# A nanobody against a Flavobacterium DUF4595 protein

The site on this DUF4595 domain-containing protein from Flavobacterium is built mostly of β-strands, with acids, arginines, amides and aromatic rings side by side. A binder has to cover that mixed surface while compensating the polar groups it takes out of water.

Target sequence: MKRLSIVLGVAAIALLASCSNDEFVDTIDDSSSEIDGKLNPNAVLVKRIVATSNNGGSVTTDDYVYNGSKLSKVVSTDGRQVSYIYTGNLITERDYFNNNVLNSKELYEYNANNQLTTYKRINSSNTVTYKAVFSYNSDGTVTVNGYRGDVVSQSNMKVNRKIFFSNGKVSRMETYRTVNGSPVTEAHDFSYDTKNSPFKGILGFDKLTYHDIALNGNVNNVTSIAVSGVSAANSVSDQIQYTYNSGNYPVSANRGSVTFQYYY

Starting nanobody (VHH): EVQLLESGGGLVQPGGSLRLSCAASGRPLEDFYTAWFRQAPGKERELVSEIDPFDNIYYADSVKGRFTISRDNSKNTLYLQMNSLKPEDTAVYYCNARESPIPSGENYWGQGTLVTVSS

The structures are predictions, and each change's effect is inferred from how the modelled interface scores, not from measurement. Residues are numbered sequentially along each chain, without an antibody scheme, and belong to the nanobody unless marked as the target's. The starting design is the first running best.

## 1. Four changes in CDR2 and CDR3

Asp52→Ser/Phe54→Leu/Asn96→Pro/Tyr108→Leu scores far below the starting design. In that design, Asp52 forms a salt bridge with target Arg121, Phe54 lies against target Arg121 and Tyr130, Asn96 hydrogen-bonds to target Arg80, and Tyr108 grazes target Ser257. The variant cannot be placed reliably. Removing partners of two arginines at once is a plausible cause, but no change is isolated.

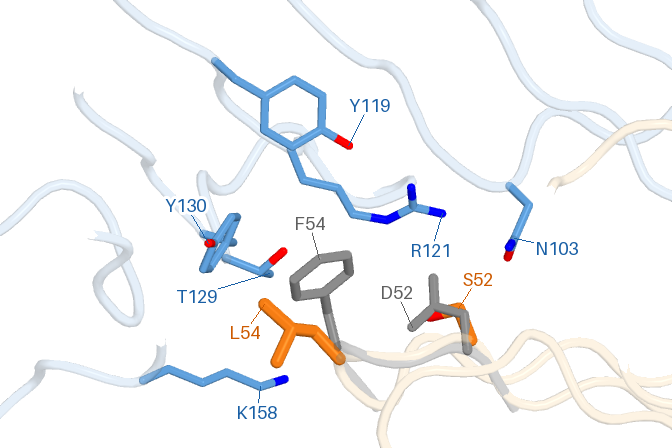
Phe54→Leu and Asp52→Ser laid onto the earlier pose near target Arg121 and Tyr130, with old side chains gray, new ones orange and target residues blue. Here and below, any dashes link polar atoms that lie close in one sampled model; a bond that most other predictions lack is treated as absent in the text.

## 2. Position 33 in CDR1

Tyr33→Asp is predicted to bind more weakly than the running best. Tyrosine rests on target Tyr96 and Arg121 and hydrogen-bonds to the latter, whereas aspartate only brushes target Arg80 and Arg121. The ring's reach and surface appear to matter more than a complementary charge.

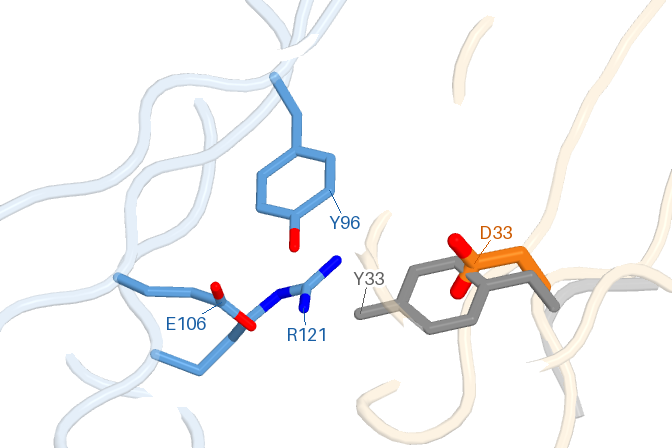
Tyr33→Asp beside target Tyr96, Glu106 and Arg121.

## 3. Position 98 in CDR3

With Arg98→Leu, the design scores far below the running best and has no dependable pose. Arg98 forms salt bridges with target Asp62 and Asp78 while lying against target Arg80, despite their like charge. Leucine can pair with neither acid, which suggests that this arginine anchors the interface.

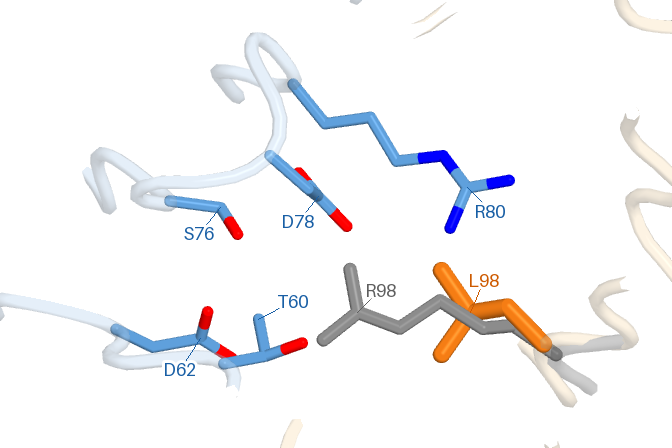
Arg98→Leu laid onto the earlier pose, with target Asp62, Asp78 and Arg80.

## 4. Four changes across the CDRs

Arg27→Tyr/Phe54→Ile/Gly105→Lys/Tyr108→Phe scores below the running best. Tyr27, in place of a lightly touching arginine, meets target Val227 and hydrogen-bonds to target Asp238. Ile54 keeps phenylalanine's partners, Phe108 contacts target Val258, and Lys105 makes only glancing contacts. Elsewhere, Glu1 loses its hydrogen bonds to target Ser257, and Ser104 its bond to target Asp62. These losses may outweigh the gains, though which change causes them is unknown.

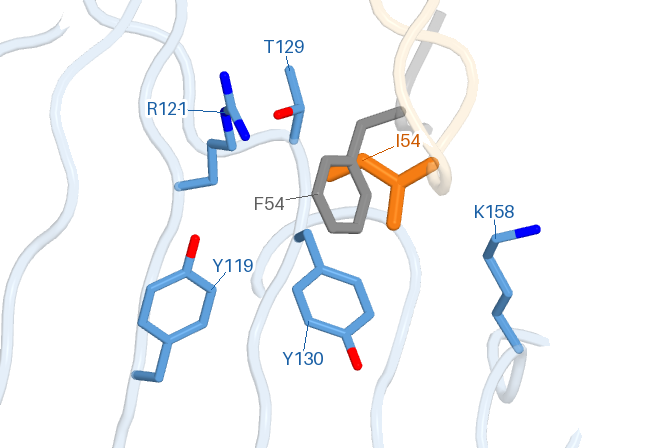
Phe54→Ile near target Arg121 and Tyr130.

## 5. Position 105 in CDR3

Gly105→Val scores about level with the running best, which stays in place. Glycine skims target Phe260, and valine just as lightly touches target Leu8 and Asn216. A small hydrophobic side chain seems tolerated here but finds little to bury.

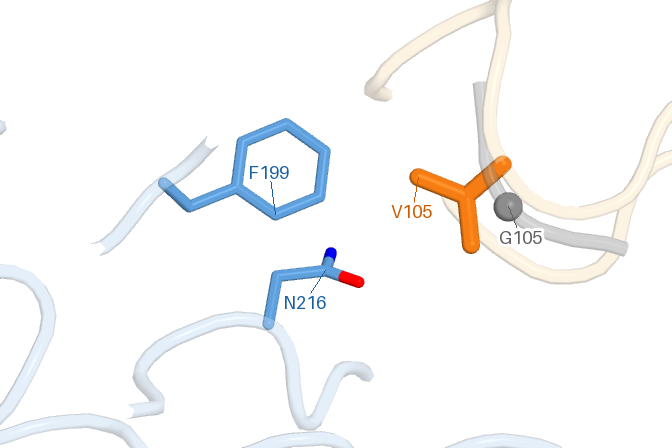
Gly105→Val with target Phe199 and Asn216.

## 6. Position 28 in CDR1

Pro28→Tyr is predicted to bind more tightly and becomes the running best. Proline has no lasting contact, while tyrosine lies against target Glu186, Val230 and Asn234. Nearby, Gly26 gains a main-chain hydrogen bond with target Ala233. The ring probably helps seat CDR1 against this target loop, and removing proline's constraint may also help.

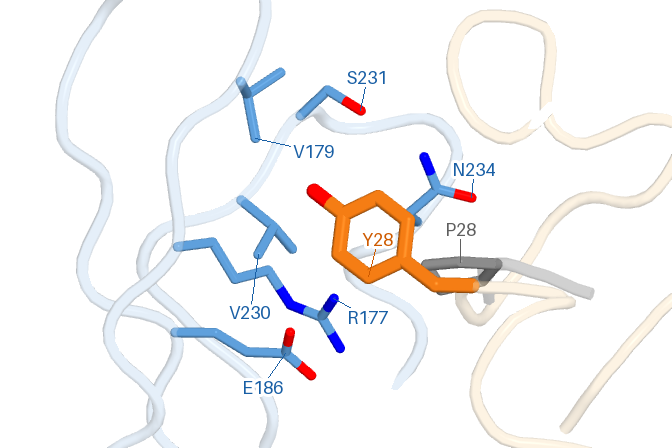
Pro28→Tyr among target Glu186, Val230 and Asn234.

## 7. Four changes in CDR2 and CDR3

Pro53→Tyr/Tyr58→Leu/Arg98→Lys/Glu106→Asp falls far below the running best. Position 53 loses a backbone hydrogen bond to target Arg148, and Leu58 keeps contact with target Asn98 but loses tyrosine's bond to target Asn99. Asp106 preserves the salt bridge to target Arg255. Lys98, although positive, bridges neither target Asp62 nor Asp78. Together with the leucine result, this suggests a need for arginine's forked guanidinium group, though lysine is not tested alone.

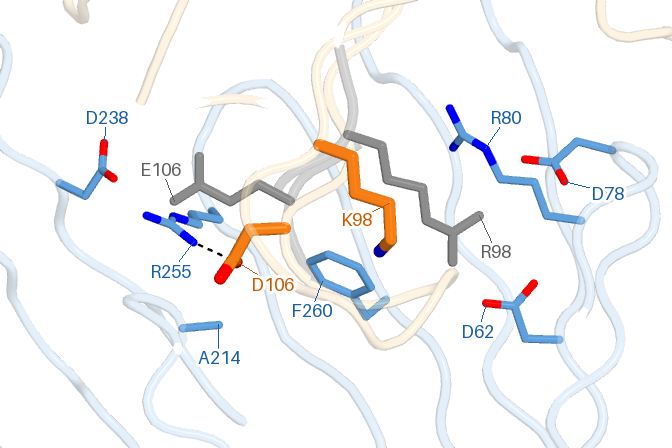
Glu106→Asp and Arg98→Lys with target Asp62, Asp78, Arg80 and Arg255.

## 8. Position 102 in CDR3

Ile102→Gly leaves predicted binding essentially unchanged and is not carried forward. Isoleucine contacts target Val74 and Val82, with a backbone hydrogen bond to target Arg94. Glycine gives these up for a backbone bond to target Tyr64. The hydrophobic side chain looks dispensable, perhaps because a more flexible loop finds other partners.

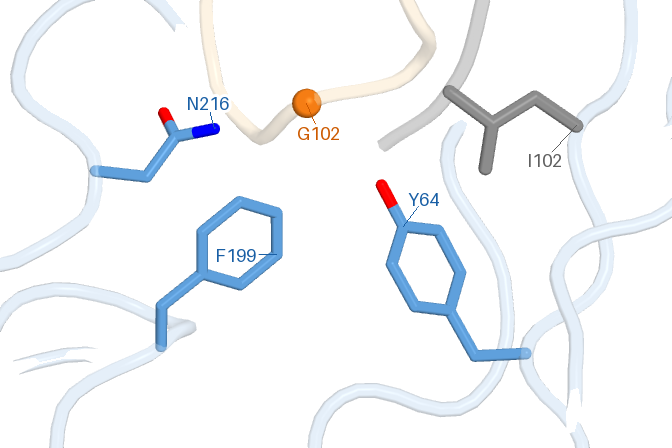
Ile102→Gly near target Tyr64, Phe199 and Asn216, with the old binder laid onto the new pose.

## 9. Four changes across the CDRs

Tyr28→Lys/Asp31→Ser/Pro53→Thr/Ile102→Ser is predicted to bind much more weakly than the running best. Lys28 keeps none of tyrosine's contacts, Ser31 loses a salt bridge to target Arg177, and Thr53 loses the backbone bond to target Arg148. Ser102 merely grazes target Tyr64. Since isoleucine is dispensable in variant 8, the loosening of CDR1 is a likelier cause, although the changes cannot be separated.

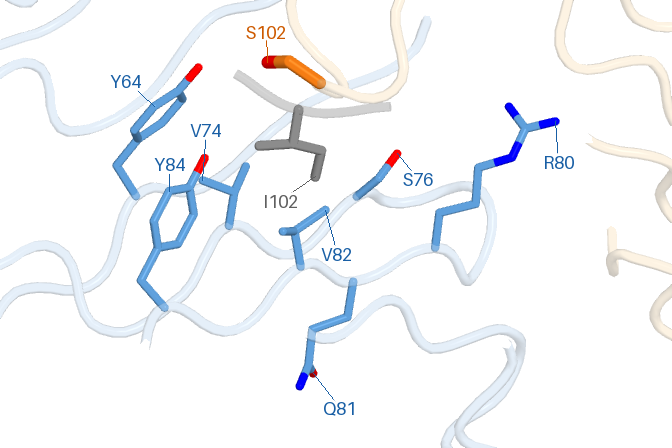
Ile102→Ser with target Tyr64, Val74 and Val82.

## 10. Position 107 in CDR3

Asn107→Trp scores below the running best. It trades a hydrogen bond to target Thr60 for packing against target Val258 and Phe260. CDR1 also loses contacts with target Ala233 and Asn234, so the bulky indole may disturb the fit well beyond its own position.

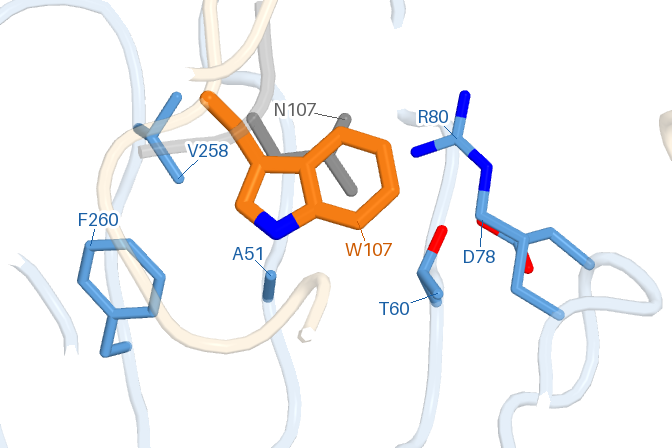
Asn107→Trp near target Thr60, Val258 and Phe260.

## 11. Four changes in CDR1 and CDR2

For Gly26→Ser/Arg27→Leu/Phe54→Leu/Asn56→Arg, predicted binding is far weaker, and no convincing pose emerges. In the running best, Gly26 bonds to the backbone of target Ala233, Arg27 sits near target Arg255, Phe54 covers target Arg121 and Tyr130, and Asn56 touches target Asn123. Leucine at 54 also appears in variant 1, but always with other changes, so its part is uncertain.

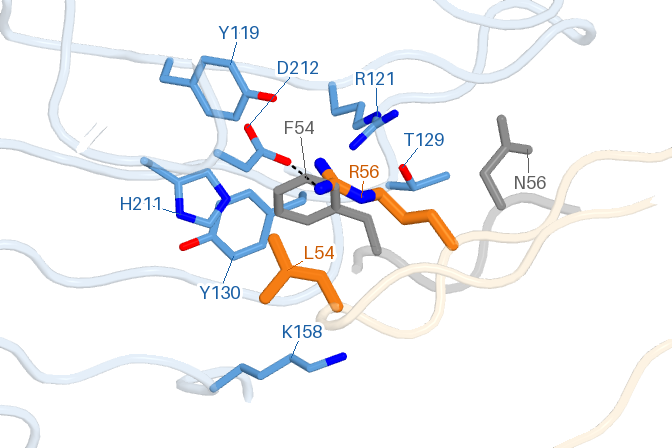
Phe54→Leu and Asn56→Arg with target Arg121, Thr129 and Tyr130.

## 12. Four changes across the CDRs

Gly26→Ile/Asp31→Phe/Tyr58→Ala/Glu106→Trp scores far below the running best. Ile26 loses the main-chain bond to target Ala233, and Ala58 leaves target Asn98 and Asn99. Phe31 and Trp106 still touch target Arg177 and Arg255 respectively, but without the salt bridges. The pose shifts, suggesting that added hydrophobic surface does not replace the polar pairs that position the nanobody.

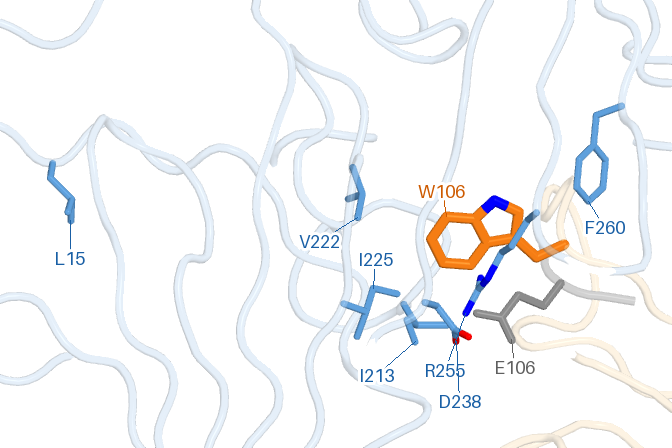
Glu106→Trp with target Ile225, Arg255 and Phe260.

## 13. Four changes in CDR2 and CDR3

Glu50→Gln/Ile102→Gly/Pro103→Val/Ser104→Phe scores above the running best, and all four changes are carried forward. Gln50 replaces a salt bridge to target Arg80 with a hydrogen bond. Gly102 bonds through its backbone to target Tyr84, and Val103 keeps only target Phe205 among proline's partners.

Ser104 contacts target Ile49 and hydrogen-bonds to target Asp62 and Tyr64. Phe104 instead nestles among target Ile49, Phe199, Phe260 and Tyr262, with backbone bonds to target Tyr64 and Asn216. Filling this aromatic patch from a more flexible loop is a plausible explanation, but the gain belongs to the set.

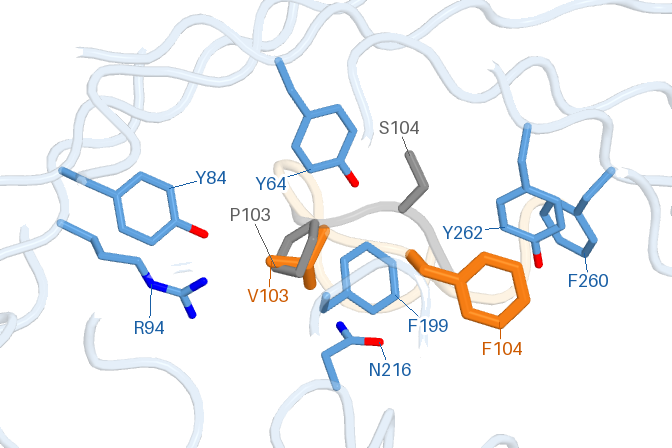
Pro103→Val and Ser104→Phe with target Tyr64, Phe199, Phe260 and Tyr262.

## 14. Position 105 in CDR3

Gly105→Arg is predicted to bind much more weakly than the running best. Where glycine skims target Phe260, arginine makes a salt bridge with target Asp62, while Tyr33 and Pro101 lose contacts with target Arg80. The newcomer may crowd the acid that Arg98 already uses. Valine's neutral result, on an earlier design, points to length or charge as the problem.

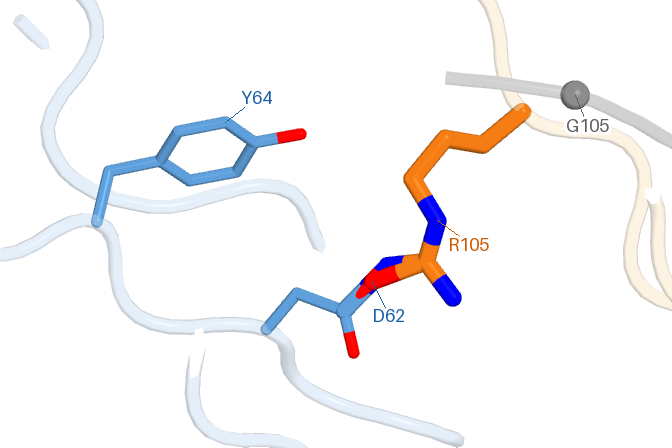
Gly105→Arg beside target Asp62 and Tyr64.

## 15. Position 55 in CDR2

Asp55→Arg scores above the running best and replaces it. Neither residue holds a persistent contact, so local interactions do not explain the gain. Elsewhere, hydrogen bonds appear from Val2 to target Ser257, Arg27 to target Val236, and Asp52 to target Asn103, while Val103 leaves target Phe205. Any benefit is probably indirect.

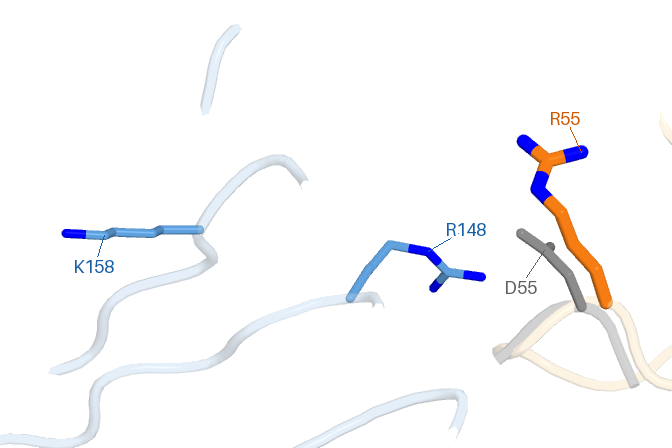
Asp55→Arg with target Arg148 and Lys158.

## 16. Four changes in CDR1, CDR2 and CDR3

Ala35→Gln/Asn56→Tyr/Ser100→Tyr/Tyr108→Val drops far below the running best. In that design, Ala35 grazes target Arg80, Asn56 touches target Asn123, Ser100 hydrogen-bonds to target Arg94, and Tyr108 lies on target Ser257 and Val258. Three of these side chains grow, so crowding is possible, but the variant's pose is too uncertain to show it.

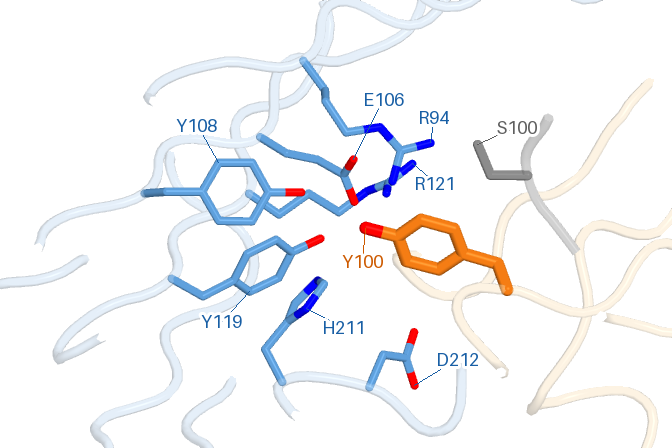
Ser100→Tyr laid onto the earlier pose, near target Arg94, Glu106 and Arg121.

## 17. Four changes across the CDRs

Tyr28→Arg/Phe54→Thr/Ile57→Leu/Asn96→Arg is predicted to bind far more weakly, with no trustworthy pose. It removes the rings that rest on target Asn234 and on target Arg121 and Tyr130, and alters a faint contact between position 57 and target Asn103. It also puts a positive charge where Asn96 hydrogen-bonds to target Arg80. Lost packing and repulsion could both contribute.

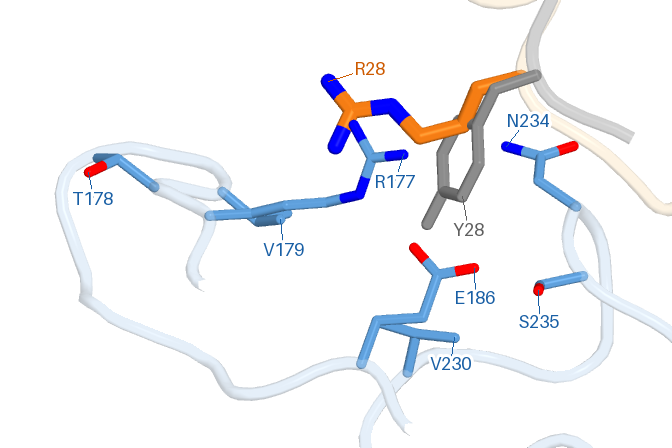
Tyr28→Arg laid onto the earlier pose, near target Glu186, Val230 and Asn234.

## What the predictions favor

The best design is variant 15, carrying Pro28→Tyr/Glu50→Gln/Asp55→Arg/Ile102→Gly/Pro103→Val/Ser104→Phe. It scores far above the start, and its interface is modelled with confidence.

Final sequence: EVQLLESGGGLVQPGGSLRLSCAASGRYLEDFYTAWFRQAPGKERELVSQIDPFRNIYYADSVKGRFTISRDNSKNTLYLQMNSLKPEDTAVYYCNARESPGVFGENYWGQGTLVTVSS

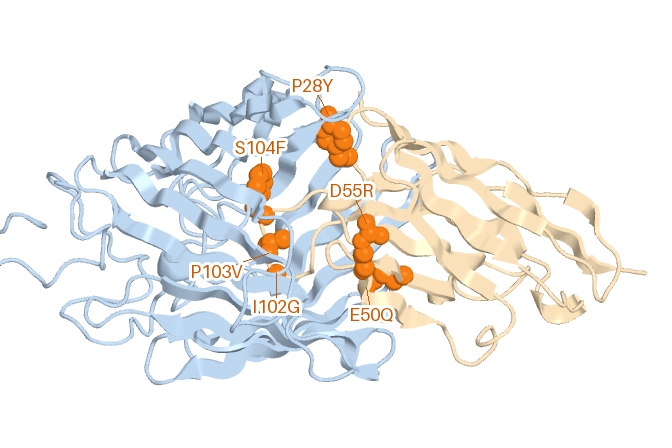
The final complex, with the target pale blue, the binder pale orange and side chains that differ from the start as orange spheres.

The predictions most clearly favor arginine at 98, spanning target Asp62 and Asp78, and tyrosine at 33, against target Tyr96 and Arg121. Single changes also support tyrosine at 28 by target Asn234, a compact hydrogen-bonding residue at 107 facing target Thr60, and, for unclear reasons, arginine over aspartate at 55.

Evidence from combined changes favors a flexible CDR3 tip with Gly102 and Phe104, whose ring ends up against target Val222 and Arg255. It also favors keeping the partners of the target's arginines: Asp52 and Phe54 at target Arg121, Gln50 and Asn96 at target Arg80, and an acid at 106 for target Arg255. Gly26 and Tyr58 hold the edges, at target Ala233 and Asn99.

The predictions argue against a long basic side chain at 105, shrinking Tyr33 to an acid, and trading established polar pairs for hydrophobic bulk. A new salt bridge or ring contact seems to help little if it unseats the contacts around it.